Side-chain variants of a minibinder against sporulation protein YabP

A binding site made largely of β-strands poses a mixed chemical problem: nonpolar side chains lie among charged ones and beside polar backbone groups, and a binder must cover the former while compensating the others for the water they lose. Sporulation protein YabP from Eubacteriales presented such a site to a helical minibinder of 94 residues.

Target sequence: MLQESSRPVTAHKLEMQNRNHVDLTGITEVVSFDNKEIELETIEGAVRFAGEDLHVKRLTLEKGEVELEGRICEIIYHESRKEKTAGGVLSRLFG

Starting binder: PSLRQKVLEAIAQLFIGASYAEDKGLEEAMAKVAQDLFEMVKNDEISLRKALEKLKEHVQEFKKEAEELGNKEIAEHLKELLKTIDELLEEVNN

All structures were predicted, and all changes in binding were computed from them rather than measured. Each variant was made from, and compared with, the best design up to that point, called the baseline. Residues belong to the binder unless identified as the target's.

1. I16F enlarged a helix 1 residue that rested against target Val56 and Leu59. The variant ranked worse. It could not be placed confidently on the target, perhaps because the rigid ring needed more room than this patch offered.

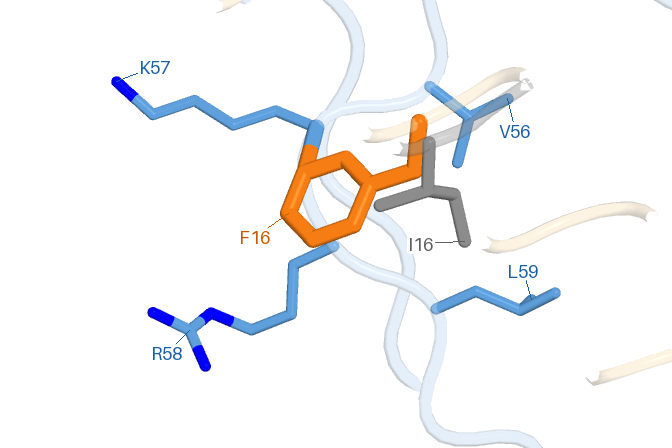
I16F is shown near target Val56, Lys57, Arg58 and Leu59, with the old side chain gray, the new one orange and target residues blue. Only one of the repeated predictions is pictured each time, with dashes for its possible hydrogen bonds; only those that persist from model to model count as bonds in the text.

2. Q5M and A12S altered helix 1 at Gln5, which had no persistent target contact, and Ala12, which touched target Phe33. The pair was expected to reduce affinity, and no reliable binding geometry emerged. A hydroxyl beside the aromatic ring may have been unfavorable, but neither mutation was tested alone.

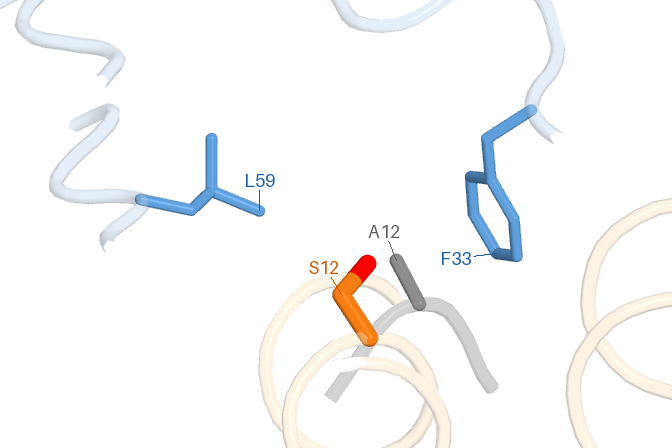
A12S is shown with target Phe33 and Leu59.

3. F15V removed a helix 1 ring that lay against target Phe33, Asp34, His55 and Val56. The modelled interface deteriorated, leaving the binder's position uncertain. Valine was probably too short to span these residues.

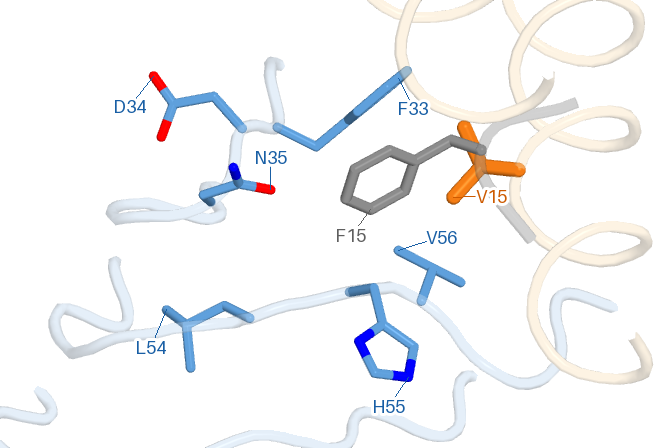
F15V is shown with target Phe33 to Asn35 and Leu54 to Val56.

4. A34M and F38L changed helix 2, where Ala34 met target Phe33 and Phe38 covered the target strand from Val30 to Phe33. Together they were predicted to be severely damaging. No dependable complex was obtained; crowding by methionine, loss of the broad ring, or both could have been responsible.

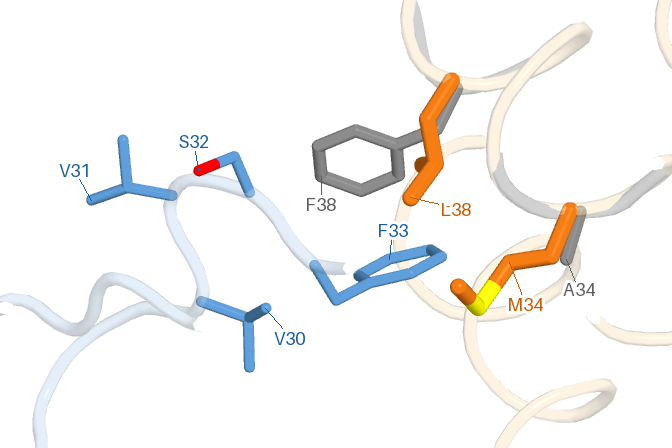
A34M and F38L are superimposed on the baseline pose beside target Val30 to Phe33.

5. F15T put a small polar residue in place of the ring contacting target Phe33, Asp34, His55 and Val56. By the model, this variant was less likely to bind, and its placement was unresolved. Like valine, threonine presumably lacked the necessary reach.

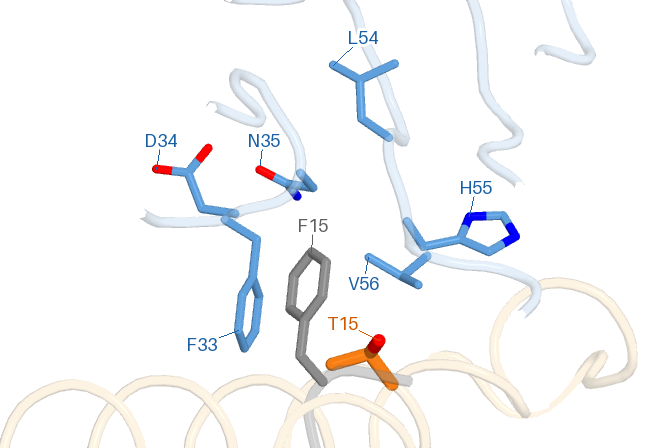
F15T is shown with target Phe33 to Asn35 and Leu54 to Val56.

6. F15H offered the same target residues an imidazole in place of the phenyl ring. It ranked worse and gave no trustworthy pose. Aromatic character alone seemed insufficient when the ring was smaller and more polar.

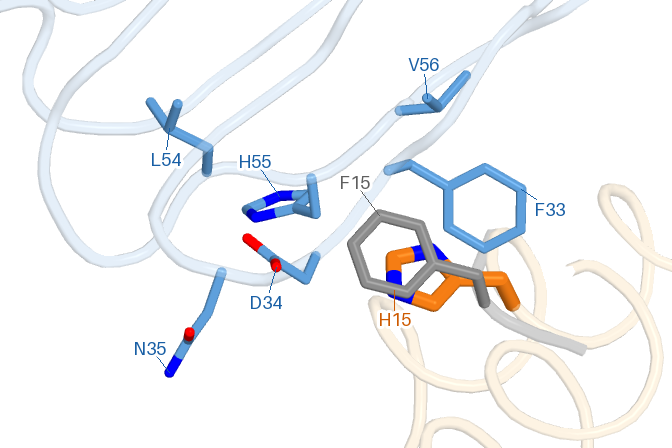
F15H is shown with target Phe33 to Asn35 and Leu54 to Val56.

7. S19E introduced a carboxylate in helix 1 where serine touched target His55. The mutation was predicted to be damaging. With no convincing complex to inspect, the cause remained unclear, although a longer, charged side chain may have been hard to accommodate.

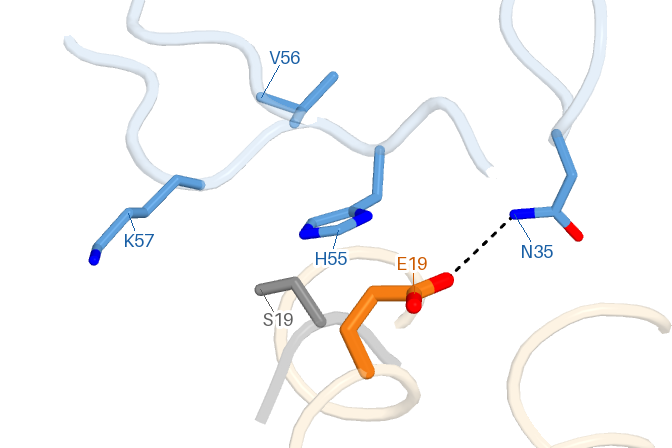
S19E is shown with target Asn35, His55, Val56 and Lys57.

8. Q35K replaced a neutral helix 2 amide that lay against target Asp34. It was expected to enhance affinity greatly. Lys35 kept that contact and added a salt bridge to the aspartate, while Ala12 lost contact with target Phe33. Pairing opposite charges was the likely benefit, and Q35K was carried forward.

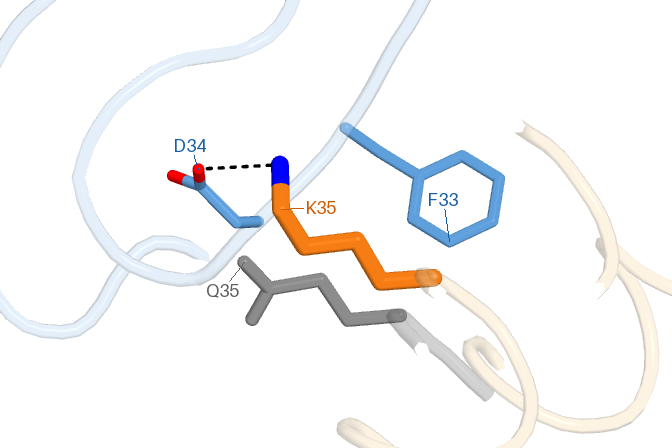
Q35K is shown with target Phe33 and Asp34.

9. F15Y added a hydroxyl to the ring contacting target Phe33, Asp34, His55 and Val56, while I16V shortened the side chain on target Val56 and Leu59. The modelled interface improved, and both mutations entered the baseline. Tyr15 retained the ring contacts and hydrogen-bonded to the target backbone at Asp34, Asn35 and Leu54; Val16 touched only target Val56. Gln13 and Lys35 gained hydrogen bonds to the backbone of target Leu59 and Phe33, respectively, and Lys35 kept its salt bridge despite no longer packing against target Asp34. The smaller valine may have let the binder settle where these bonds could form.

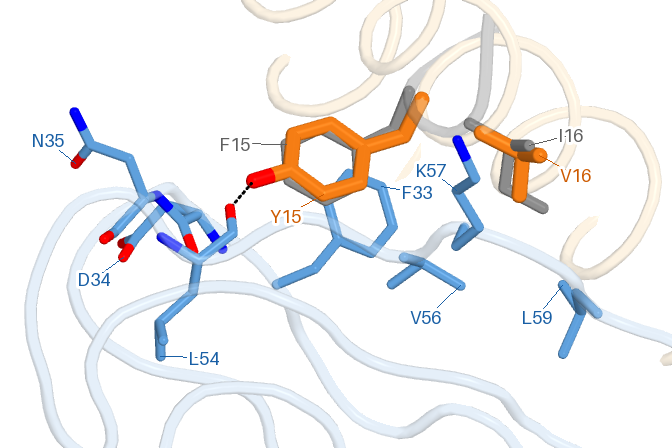
F15Y and I16V are shown with target Phe33 to Asn35, Leu54, Val56, Lys57 and Leu59.

10. F38S removed the ring that now covered target Val30, Val31 and Phe33. The variant ranked far worse and had no well-defined position on the target. Serine probably left this hydrophobic patch largely uncovered.

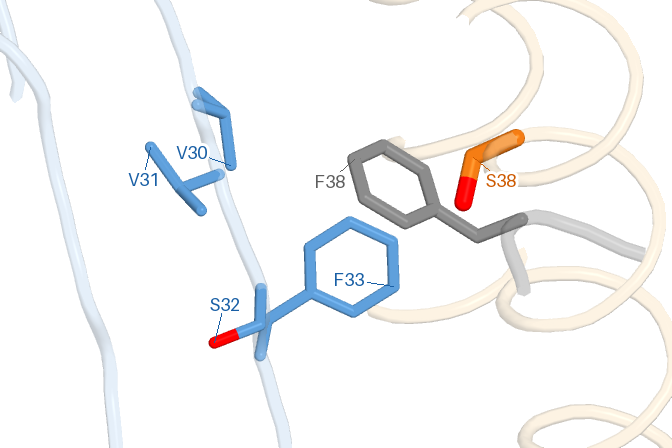
F38S is shown with target Val30 to Phe33.

11. A34Q and F38Q placed amides where Ala34 touched target Phe33 and Phe38 lay over target Val30, Val31 and Phe33. The model judged binding much less likely and found no reliable arrangement. Polar groups presumably suited this nonpolar surface poorly, though the two effects could not be separated.

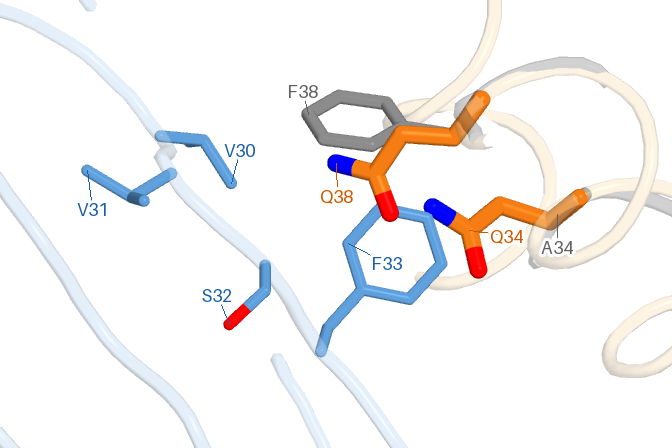
A34Q and F38Q are superimposed on the baseline pose beside target Val30 to Phe33.

12. Q13W substituted an indole for a helix 1 glutamine that touched target Leu59 and hydrogen-bonded to its backbone. It was expected to reduce affinity. Trp13 preserved both interactions, and Lys35 regained packing against target Asp34, so the contacts did not explain the decline.

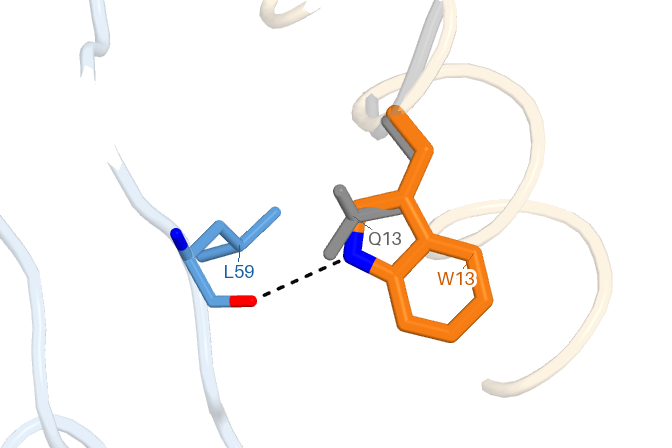
Q13W is shown with target Leu59.

13. Y15F removed the hydroxyl from the residue bonded to the target backbone at Asp34, Asn35 and Leu54, and A34Y enlarged the residue facing target Phe33. The combination ranked worse. Phe15 kept the ring contacts and also touched target Asn35, but made none of those hydrogen bonds. Around target Phe33, Tyr34 made contact and a backbone hydrogen bond and Ala12 regained contact, whereas Lys35 lost its hydrogen bond and Phe38 its packing. Either mutation could have contributed to the outcome.

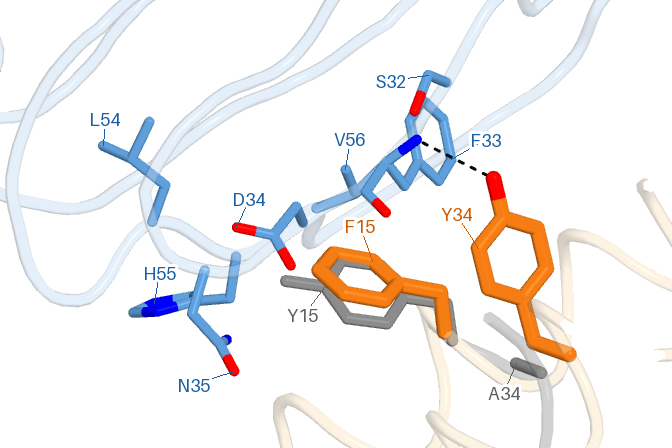
Y15F and A34Y are shown with target Ser32 to Asn35 and Leu54 to Val56.

14. V16I restored the original isoleucine where valine touched target Val56. The modelled interface deteriorated sharply. Ile16 reached target Val56, Lys57, Arg58 and Leu59, but Tyr15 lost its packing against target Asp34 and its backbone bonds to target Asp34 and Asn35. One extra carbon apparently widened local contact at the expense of the neighboring tyrosine's fit, suggesting that valine had mattered in variant 9.

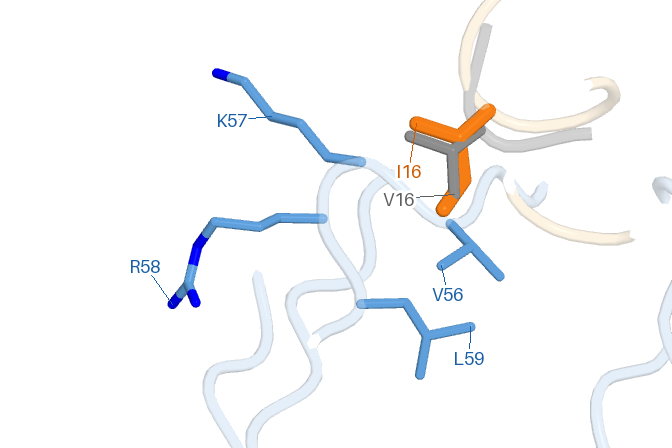
V16I is shown with target Val56 to Leu59.

15. I74A trimmed a helix 4 residue that had no sustained contact with the target. It was predicted to be advantageous and joined the baseline. Ala74 likewise made no lasting contact, so the interface offered no explanation; an indirect effect on the binder's helical packing was possible.

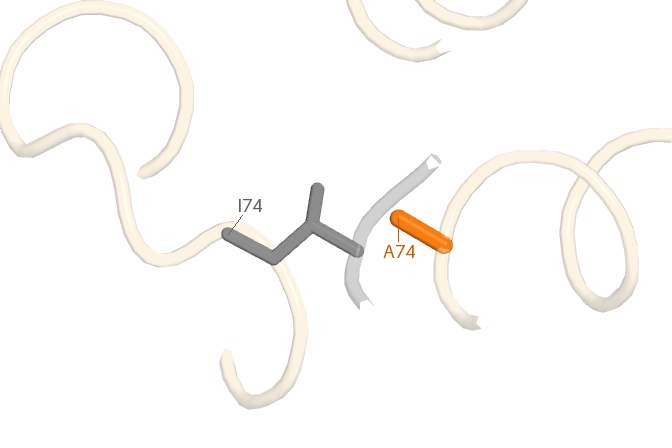
I74A is shown with no target residue near enough to be drawn.

16. Y15R replaced the ring lying against target Phe33, Asp34, His55 and Val56, along with its hydroxyl, with a flexible cationic side chain. A large reduction in affinity was expected. Arg15 touched only target Phe33 and His55 and retained just the backbone bond to target Leu54. It formed no salt bridge with target Asp34, and its length seemed a poor substitute for the ring's shape.

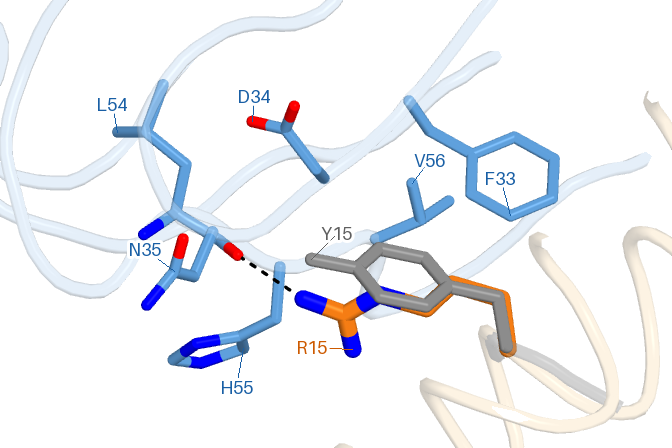
Y15R is shown with target Phe33 to Asn35 and Leu54 to Val56.

17. A34Y, this time alone, enlarged the alanine touching target Phe33. By the model, the variant was less likely to bind. Tyr34 contacted that residue and bonded to its backbone, Glu9 gained a backbone bond to target Leu61, and Ala12 reached target Val30 and Phe33. However, Lys35 and Phe38 both stopped packing against target Phe33. The bulky ring probably displaced interactions worth more than those it added.

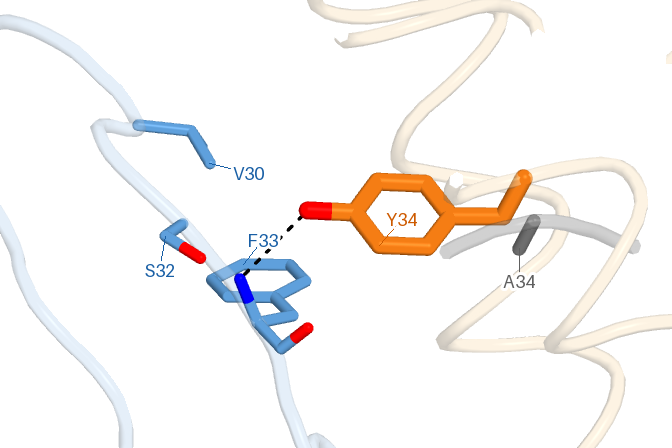
A34Y is shown with target Val30, Ser32 and Phe33.

18. Y15E put a carboxylate in place of the tyrosine that bridged the target segments Phe33 to Asn35 and Leu54 to Val56. It was predicted to be highly damaging. Glu15 touched only target Phe33 and Val56 and made none of the tyrosine's hydrogen bonds, and Ser19 lost its bond to the backbone of target Val56. Repulsion from target Asp34 may have compounded the loss of the ring.

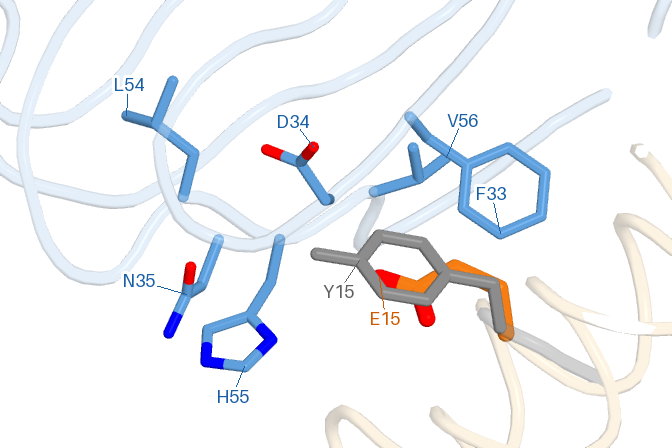
Y15E is shown with target Phe33 to Asn35 and Leu54 to Val56.

The best design overall was variant 15, which carried F15Y, I16V, Q35K and I74A. It ranked far better than the starting binder, and its interface was predicted with confidence.

Final binder: PSLRQKVLEAIAQLYVGASYAEDKGLEEAMAKVAKDLFEMVKNDEISLRKALEKLKEHVQEFKKEAEELGNKEAAEHLKELLKTIDELLEEVNN

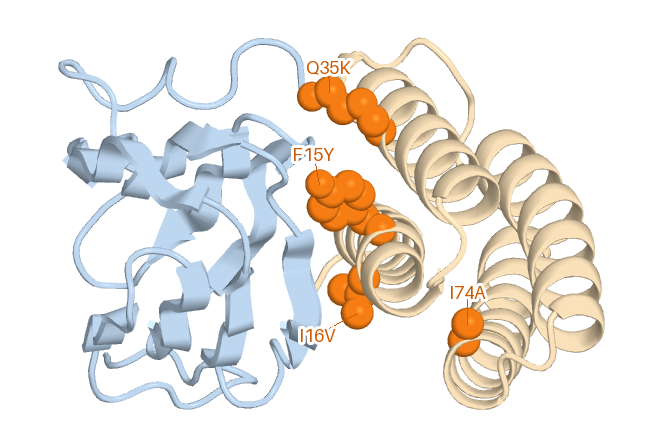
The final complex is shown with the target pale blue, the binder pale orange and the side chains that differ from the start as orange spheres.

Against this target, the predictions favored two aromatic anchors and a complementary charge. Tyr15 combined ring packing with hydrogen bonds to the target backbone, Phe38 covered target Val30, Val31 and Phe33, and Lys35 paired with target Asp34. Compact neighbors, valine at position 16 and alanine at 34, appeared to leave the anchors room to fit. Around them, Gln13, Ser19, Tyr20 and Lys42 hydrogen-bonded to the target backbone and Glu27 to target His55, although positions 20, 27 and 42 were never varied. Away from the interface, alanine was preferred to isoleucine at position 74 for reasons that remained unclear.

The predictions disfavored smaller or charged residues at position 15, loss of the ring at 38, added bulk at 16 or 34, tryptophan at 13 and glutamate at 19. Larger side chains that gained contacts while disturbing an anchor ranked worse, so the model favored preserving the fit of the anchors over simply touching more of the target.